# Reading a nanobody interface on a YCII-related domain

The surface this nanobody covers is a mostly helical patch of a YCII-related domain-containing protein from Alphaproteobacteria, where nonpolar side chains lie among charged ones. Every structure and binding effect here, however believable, is computed rather than measured.

Target: MALLSEGQHLFVAELSYLAPMEEVDALIGPHRAFLKDQYAAGHFLASGAKVPRDGGVIIAIGTDIEEIEALFRLDPFYTSGVAQYRVIEFNPTMVADGLR

Starting nanobody: QLQLVESGGGLVQAGGSMRLSCAASGSVSNKVYGWHRQAPGKQRELVAAIASRFTYYDDSVKGRFTISRDNTKNTVYLQMNSLKVEDTAVYYCARIGPPGRGYDYWGQGTQVTVSS

Numbering is sequential along each chain, not an antibody scheme. Initially, binder CDR1 meets target R73, CDR2 covers target H43, E67, A70, L71 and L74, and CDR3 rests on target Y78 and T79.

## 1. What does A51S do in CDR2?

It is favored by the calculation and becomes the working design. Alanine sat against target A70 and L74, which serine only grazes. Binder S52 loses its hydrogen bond to target E67, but binder V32, L46 and A49 gain contact with target A70, T79 and L74, respectively. The benefit may come from this broader fit.

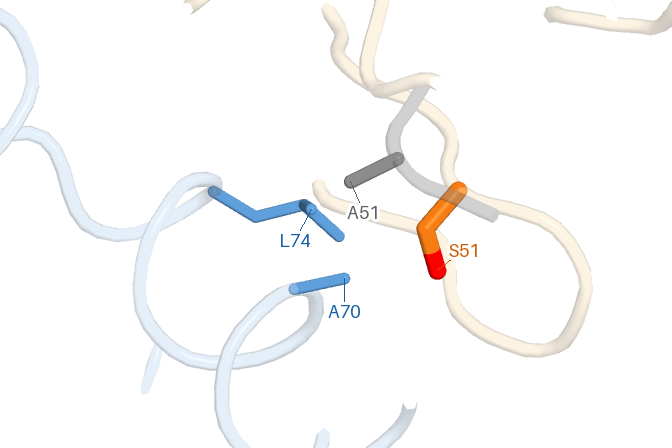
A51S beside target A70 and L74, with the old side chain gray, the new one orange and target residues blue. Here and below, any dashes link polar atoms that lie close in one sampled model; the discussion ignores those that don't recur across predictions.

## 2. How does V32R fare in CDR1?

The calculation strongly disfavors it, so valine stays. Binder V32 lay against target A70 and R73; with arginine, no reliable pose emerges. A long, positive side chain probably fits poorly beside target R73.

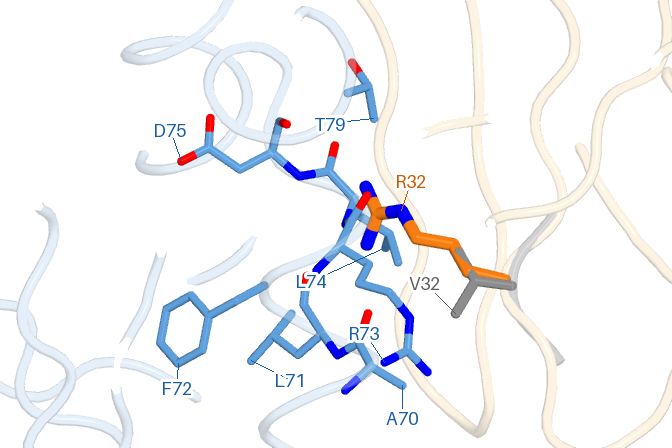
V32R laid onto the earlier pose, among target residues including A70, R73 and L74.

## 3. What follows from N30S, V32L and G97S?

The trio is strongly disfavored and dropped. Binder N30 had no lasting contact, V32 met target A70 and R73, and the G97 backbone hydrogen-bonded to target Y78. The variant cannot be placed with confidence, leaving the cause unresolved.

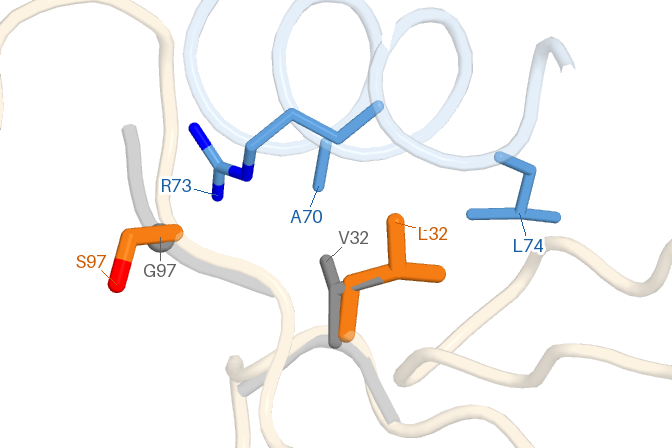
V32L and G97S laid onto the earlier pose, with target A70, R73 and L74.

## 4. What about G97S alone?

This CDR3 edit is strongly disfavored by the calculation, and glycine remains. The backbone hydrogen bond to target Y78 disappears, and the binder shifts until S97 skims target H43 and E67. Glycine may permit a loop shape that even a small side chain disturbs.

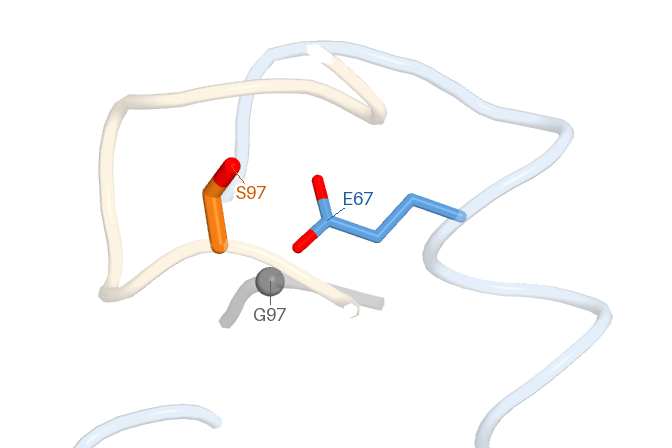
G97S near target E67, with the old binder laid onto the new pose.

## 5. How do S52G, R101P and D104L compare?

They are favored, and all three join the working design. Binder position 52 trades a light touch on target E67 for one on A70. In the shifted pose, binder S51 hydrogen-bonds to the target A70 backbone, while binder T55 loses its bond to target Q38. Positions 101 and 104 make no consistent contact before or after, and no single edit can take the credit.

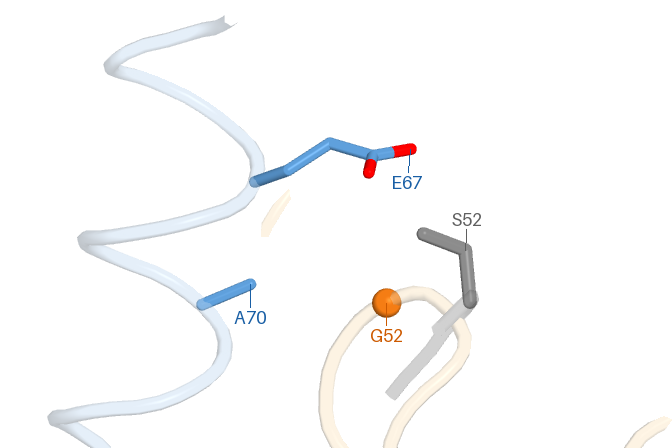
S52G with target E67 and A70.

## 6. What happens with N30Y, F54N and P98V?

The calculation strongly disfavors the set, which is discarded. Binder F54 had rested on target E67, A70 and L71, P98 brushed target Y78, and N30 had no regular partner. No dependable pose remains. Losing the nonpolar ring is a plausible cause, though it is not tested alone.

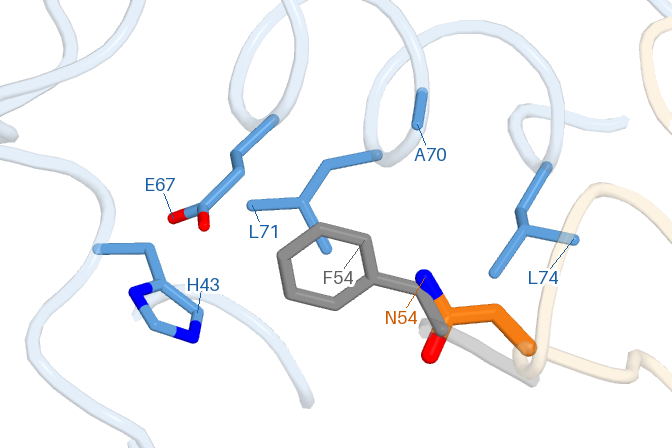
F54N with target H43, E67, A70, L71 and L74.

## 7. Where do V32Q and Y103N lead?

They give a strongly disfavored design, and neither is kept. Binder Q32 still meets target R73. Binder Y103 lay against target S80 and G81 and hydrogen-bonded to the S80 backbone, whereas asparagine only skims that stretch. Either the larger, polar residue at 32 or the change at 103 could be responsible.

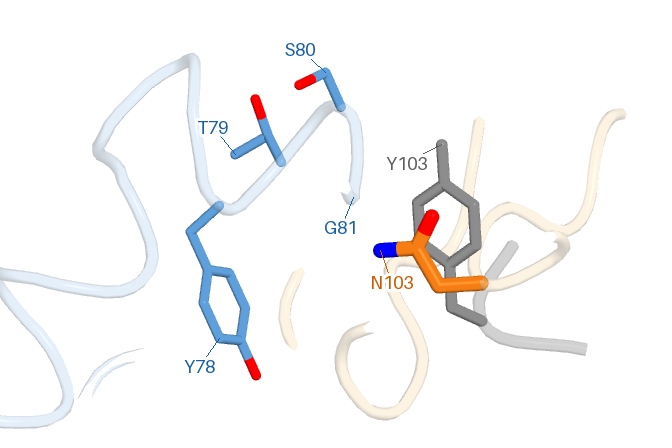
Y103N with target Y78, T79, S80 and G81.

## 8. What comes of V28D and Y103A?

The pair is strongly favored by the calculation and carried forward. Binder position 28 has no stable contact either way. A103 gives up the tyrosine's contacts with target S80 and G81 and just brushes Y78. The binder resettles, losing the S51 hydrogen bond but bringing its V32, L46 and A49 against target A70, P76 and L74.

Removing the bulky ring may allow this seating, though V28D could contribute. Tyrosine is evidently dispensable here, which casts suspicion on V32Q in design 7.

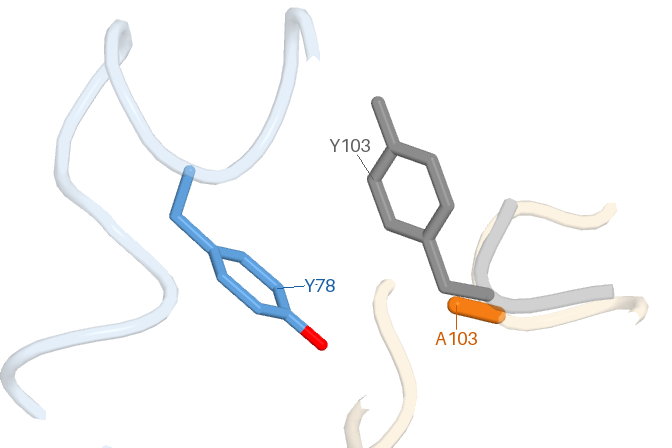
Y103A near target Y78, with the old binder laid onto the new pose.

## 9. How do R53N, I96K and G97S fare?

Strongly disfavored, they are left behind. The edits replace binder R53, which formed a salt bridge with target E67, I96, which lay against target R73, Y78 and T79, and G97, which bonded to Y78. No trustworthy pose results. Given design 4, G97S might suffice to explain this.

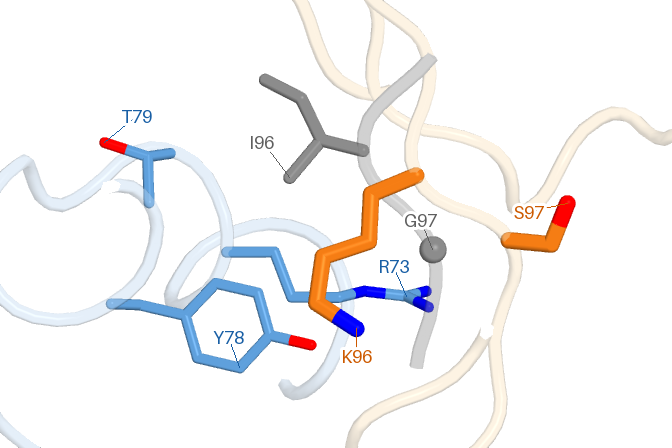
I96K and G97S laid onto the earlier pose, with target R73, Y78 and T79.

## 10. What is the effect of V32L with S51D?

The calculation strongly disfavors it, and the working design stands. Binder L32 keeps target R73 but exchanges A70 for Y78. Binder D51 keeps target A70, adding L74 and a salt bridge to R73. Meanwhile the pose moves, and binder L46, A49 and T55 lose contacts. The new salt bridge apparently cannot offset the disturbed fit.

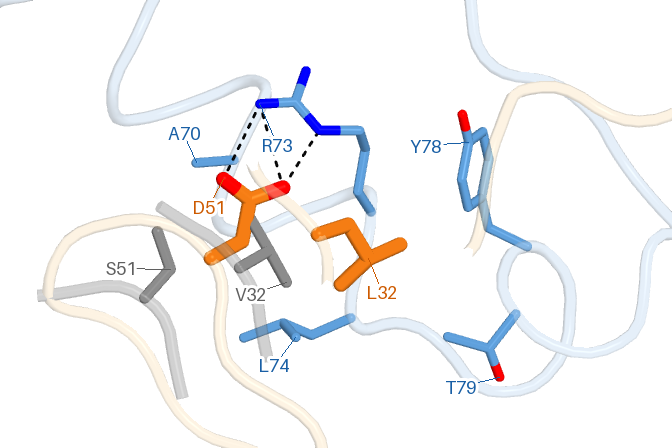
V32L and S51D with target A70, R73, L74, Y78 and T79.

## 11. What about S51A with A103P?

This pair is strongly disfavored and set aside. Binder A51 adds target L74 to its A70 contact, while position 103 moves its faint touch from target Y78 to T79. Again the binder shifts and its L46, A49 and T55 lose contacts, suggesting that their seating matters.

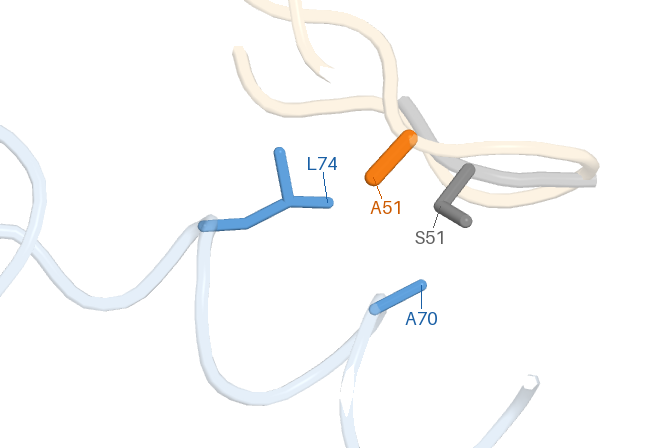
S51A with target A70 and L74.

## 12. How does S51D do alongside P99T?

The combination is disfavored by the calculation and not retained. Binder position 51 loosens its contact with target A70, and T99 loses proline's contact with target Y78. Binder G100 and P101 reach Y78 instead, seemingly without making up the difference.

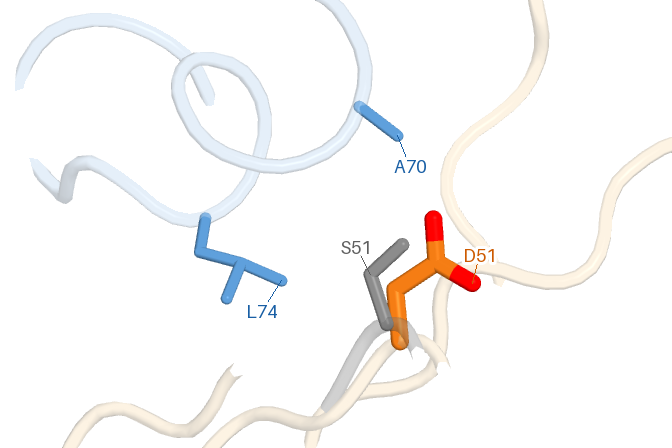
S51D with target A70 and L74.

## 13. What does R53H change?

The calculation is roughly indifferent, so arginine stays. The salt bridge to target E67 gives way to a glancing contact with target H43. That bridge probably contributes little, as is common for charge pairs competing with water.

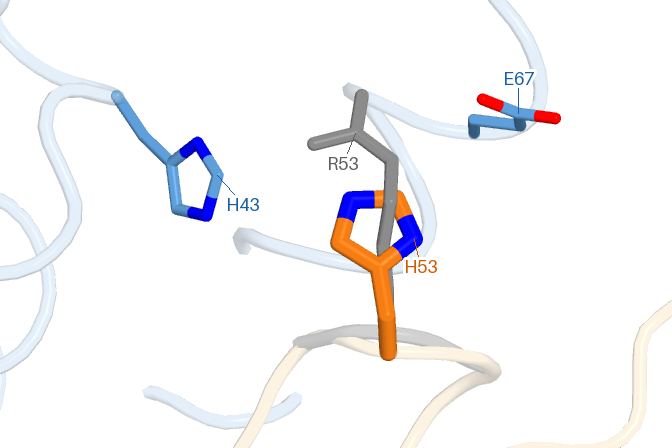
R53H with target H43 and E67.

## 14. What follows from F54W, P98D and P99V?

Together they are strongly disfavored, and none is adopted. Binder W54 keeps target H43 and L71, adds A70 and L74, and hydrogen-bonds to the E67 backbone. However, binder position 98 leaves target R73, position 99 loosens from target Y78, and the shifted pose costs binder V32, L46 and A49 contacts. Either the larger ring or the loss of loop-stiffening prolines could explain it.

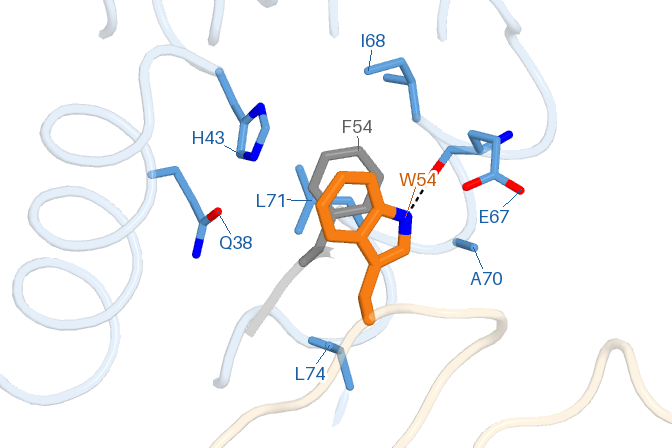
F54W among target residues including H43, E67, A70, L71 and L74.

## 15. What happens with S51A and L104D?

The calculation disfavors these two reversions, so the working design is unchanged. Binder A51 touches target L74 as well as A70, but D104 loses the contact leucine had by now made with target T79. Binder G97 also loses its bond to target Y78. Leucine may suit the threonine's methyl group better, although the edits are not separated.

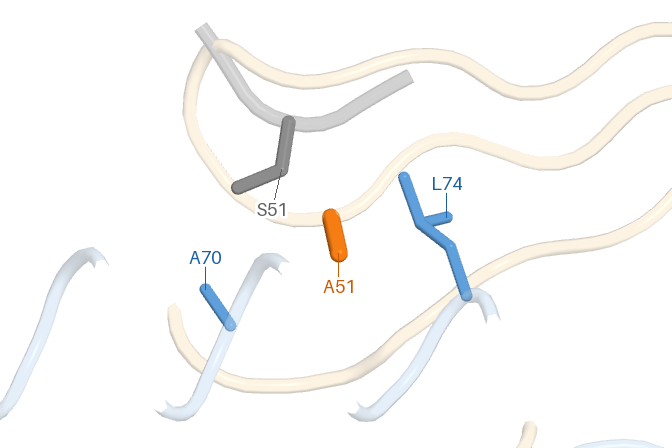
S51A beside target A70 and L74.

## 16. How does I96Q fare in CDR3?

It is strongly disfavored by the calculation, and isoleucine stays. Binder I96 spanned target R73, Y78 and T79; glutamine engages only Y78, albeit with a hydrogen bond. The pose shifts, pulling binder L46 off target P76 and T79. A branched, nonpolar side chain appears to suit this spot better than a polar one.

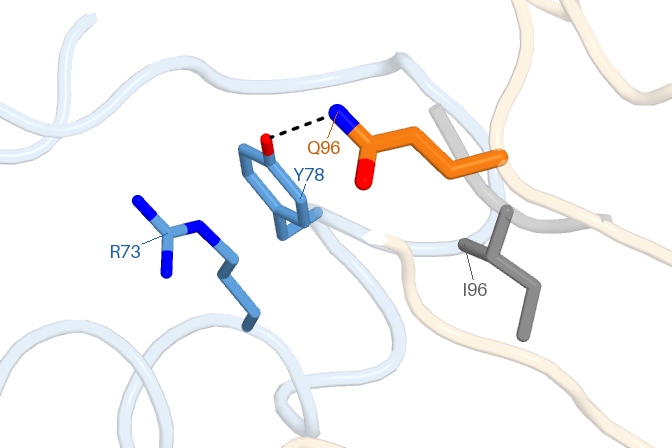
I96Q near target R73 and Y78, with the old binder laid onto the new pose.

## What this target wants from a binder

Design 8 is the best overall, strongly favored over the start in predicted binding. It carries V28D, A51S, S52G, R101P, Y103A and D104L.

Final nanobody: QLQLVESGGGLVQAGGSMRLSCAASGSDSNKVYGWHRQAPGKQRELVAAISGRFTYYDDSVKGRFTISRDNTKNTVYLQMNSLKVEDTAVYYCARIGPPGPGALYWGQGTQVTVSS

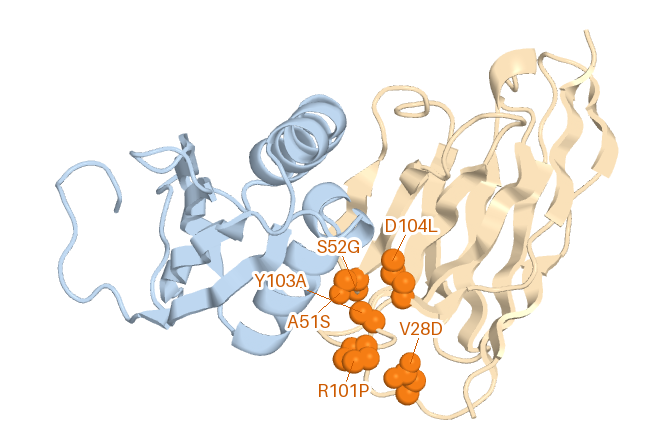
The whole final complex, with the target pale blue, the binder pale orange and side chains that differ from the start as orange spheres.

In CDR3, the predictions favor nonpolar I96 against target R73, Y78 and T79, and glycine at 97, whose backbone bonds to Y78. In CDR1 and CDR2, they favor compact V32 and small, neutral S51 beside target A70. Single edits support each of these four choices.

Evidence from combined edits is less certain. It points to binder F54 against target H43, E67 and L71, prolines at 98 and 99 by target Y78, alanine at 103, and leucine at 104 against target T79. The unedited binder residues L46, A49, T55, Y56, Y57 and K62 complete the modelled interface, while the R53 salt bridge appears optional.

The predictions argue against longer side chains at binder position 32, polar or charged ones at 96, serine at 97 and, more tentatively, aspartate at 51. They also suggest weighing any new hydrogen bond or salt bridge against the packing lost elsewhere when the binder moves.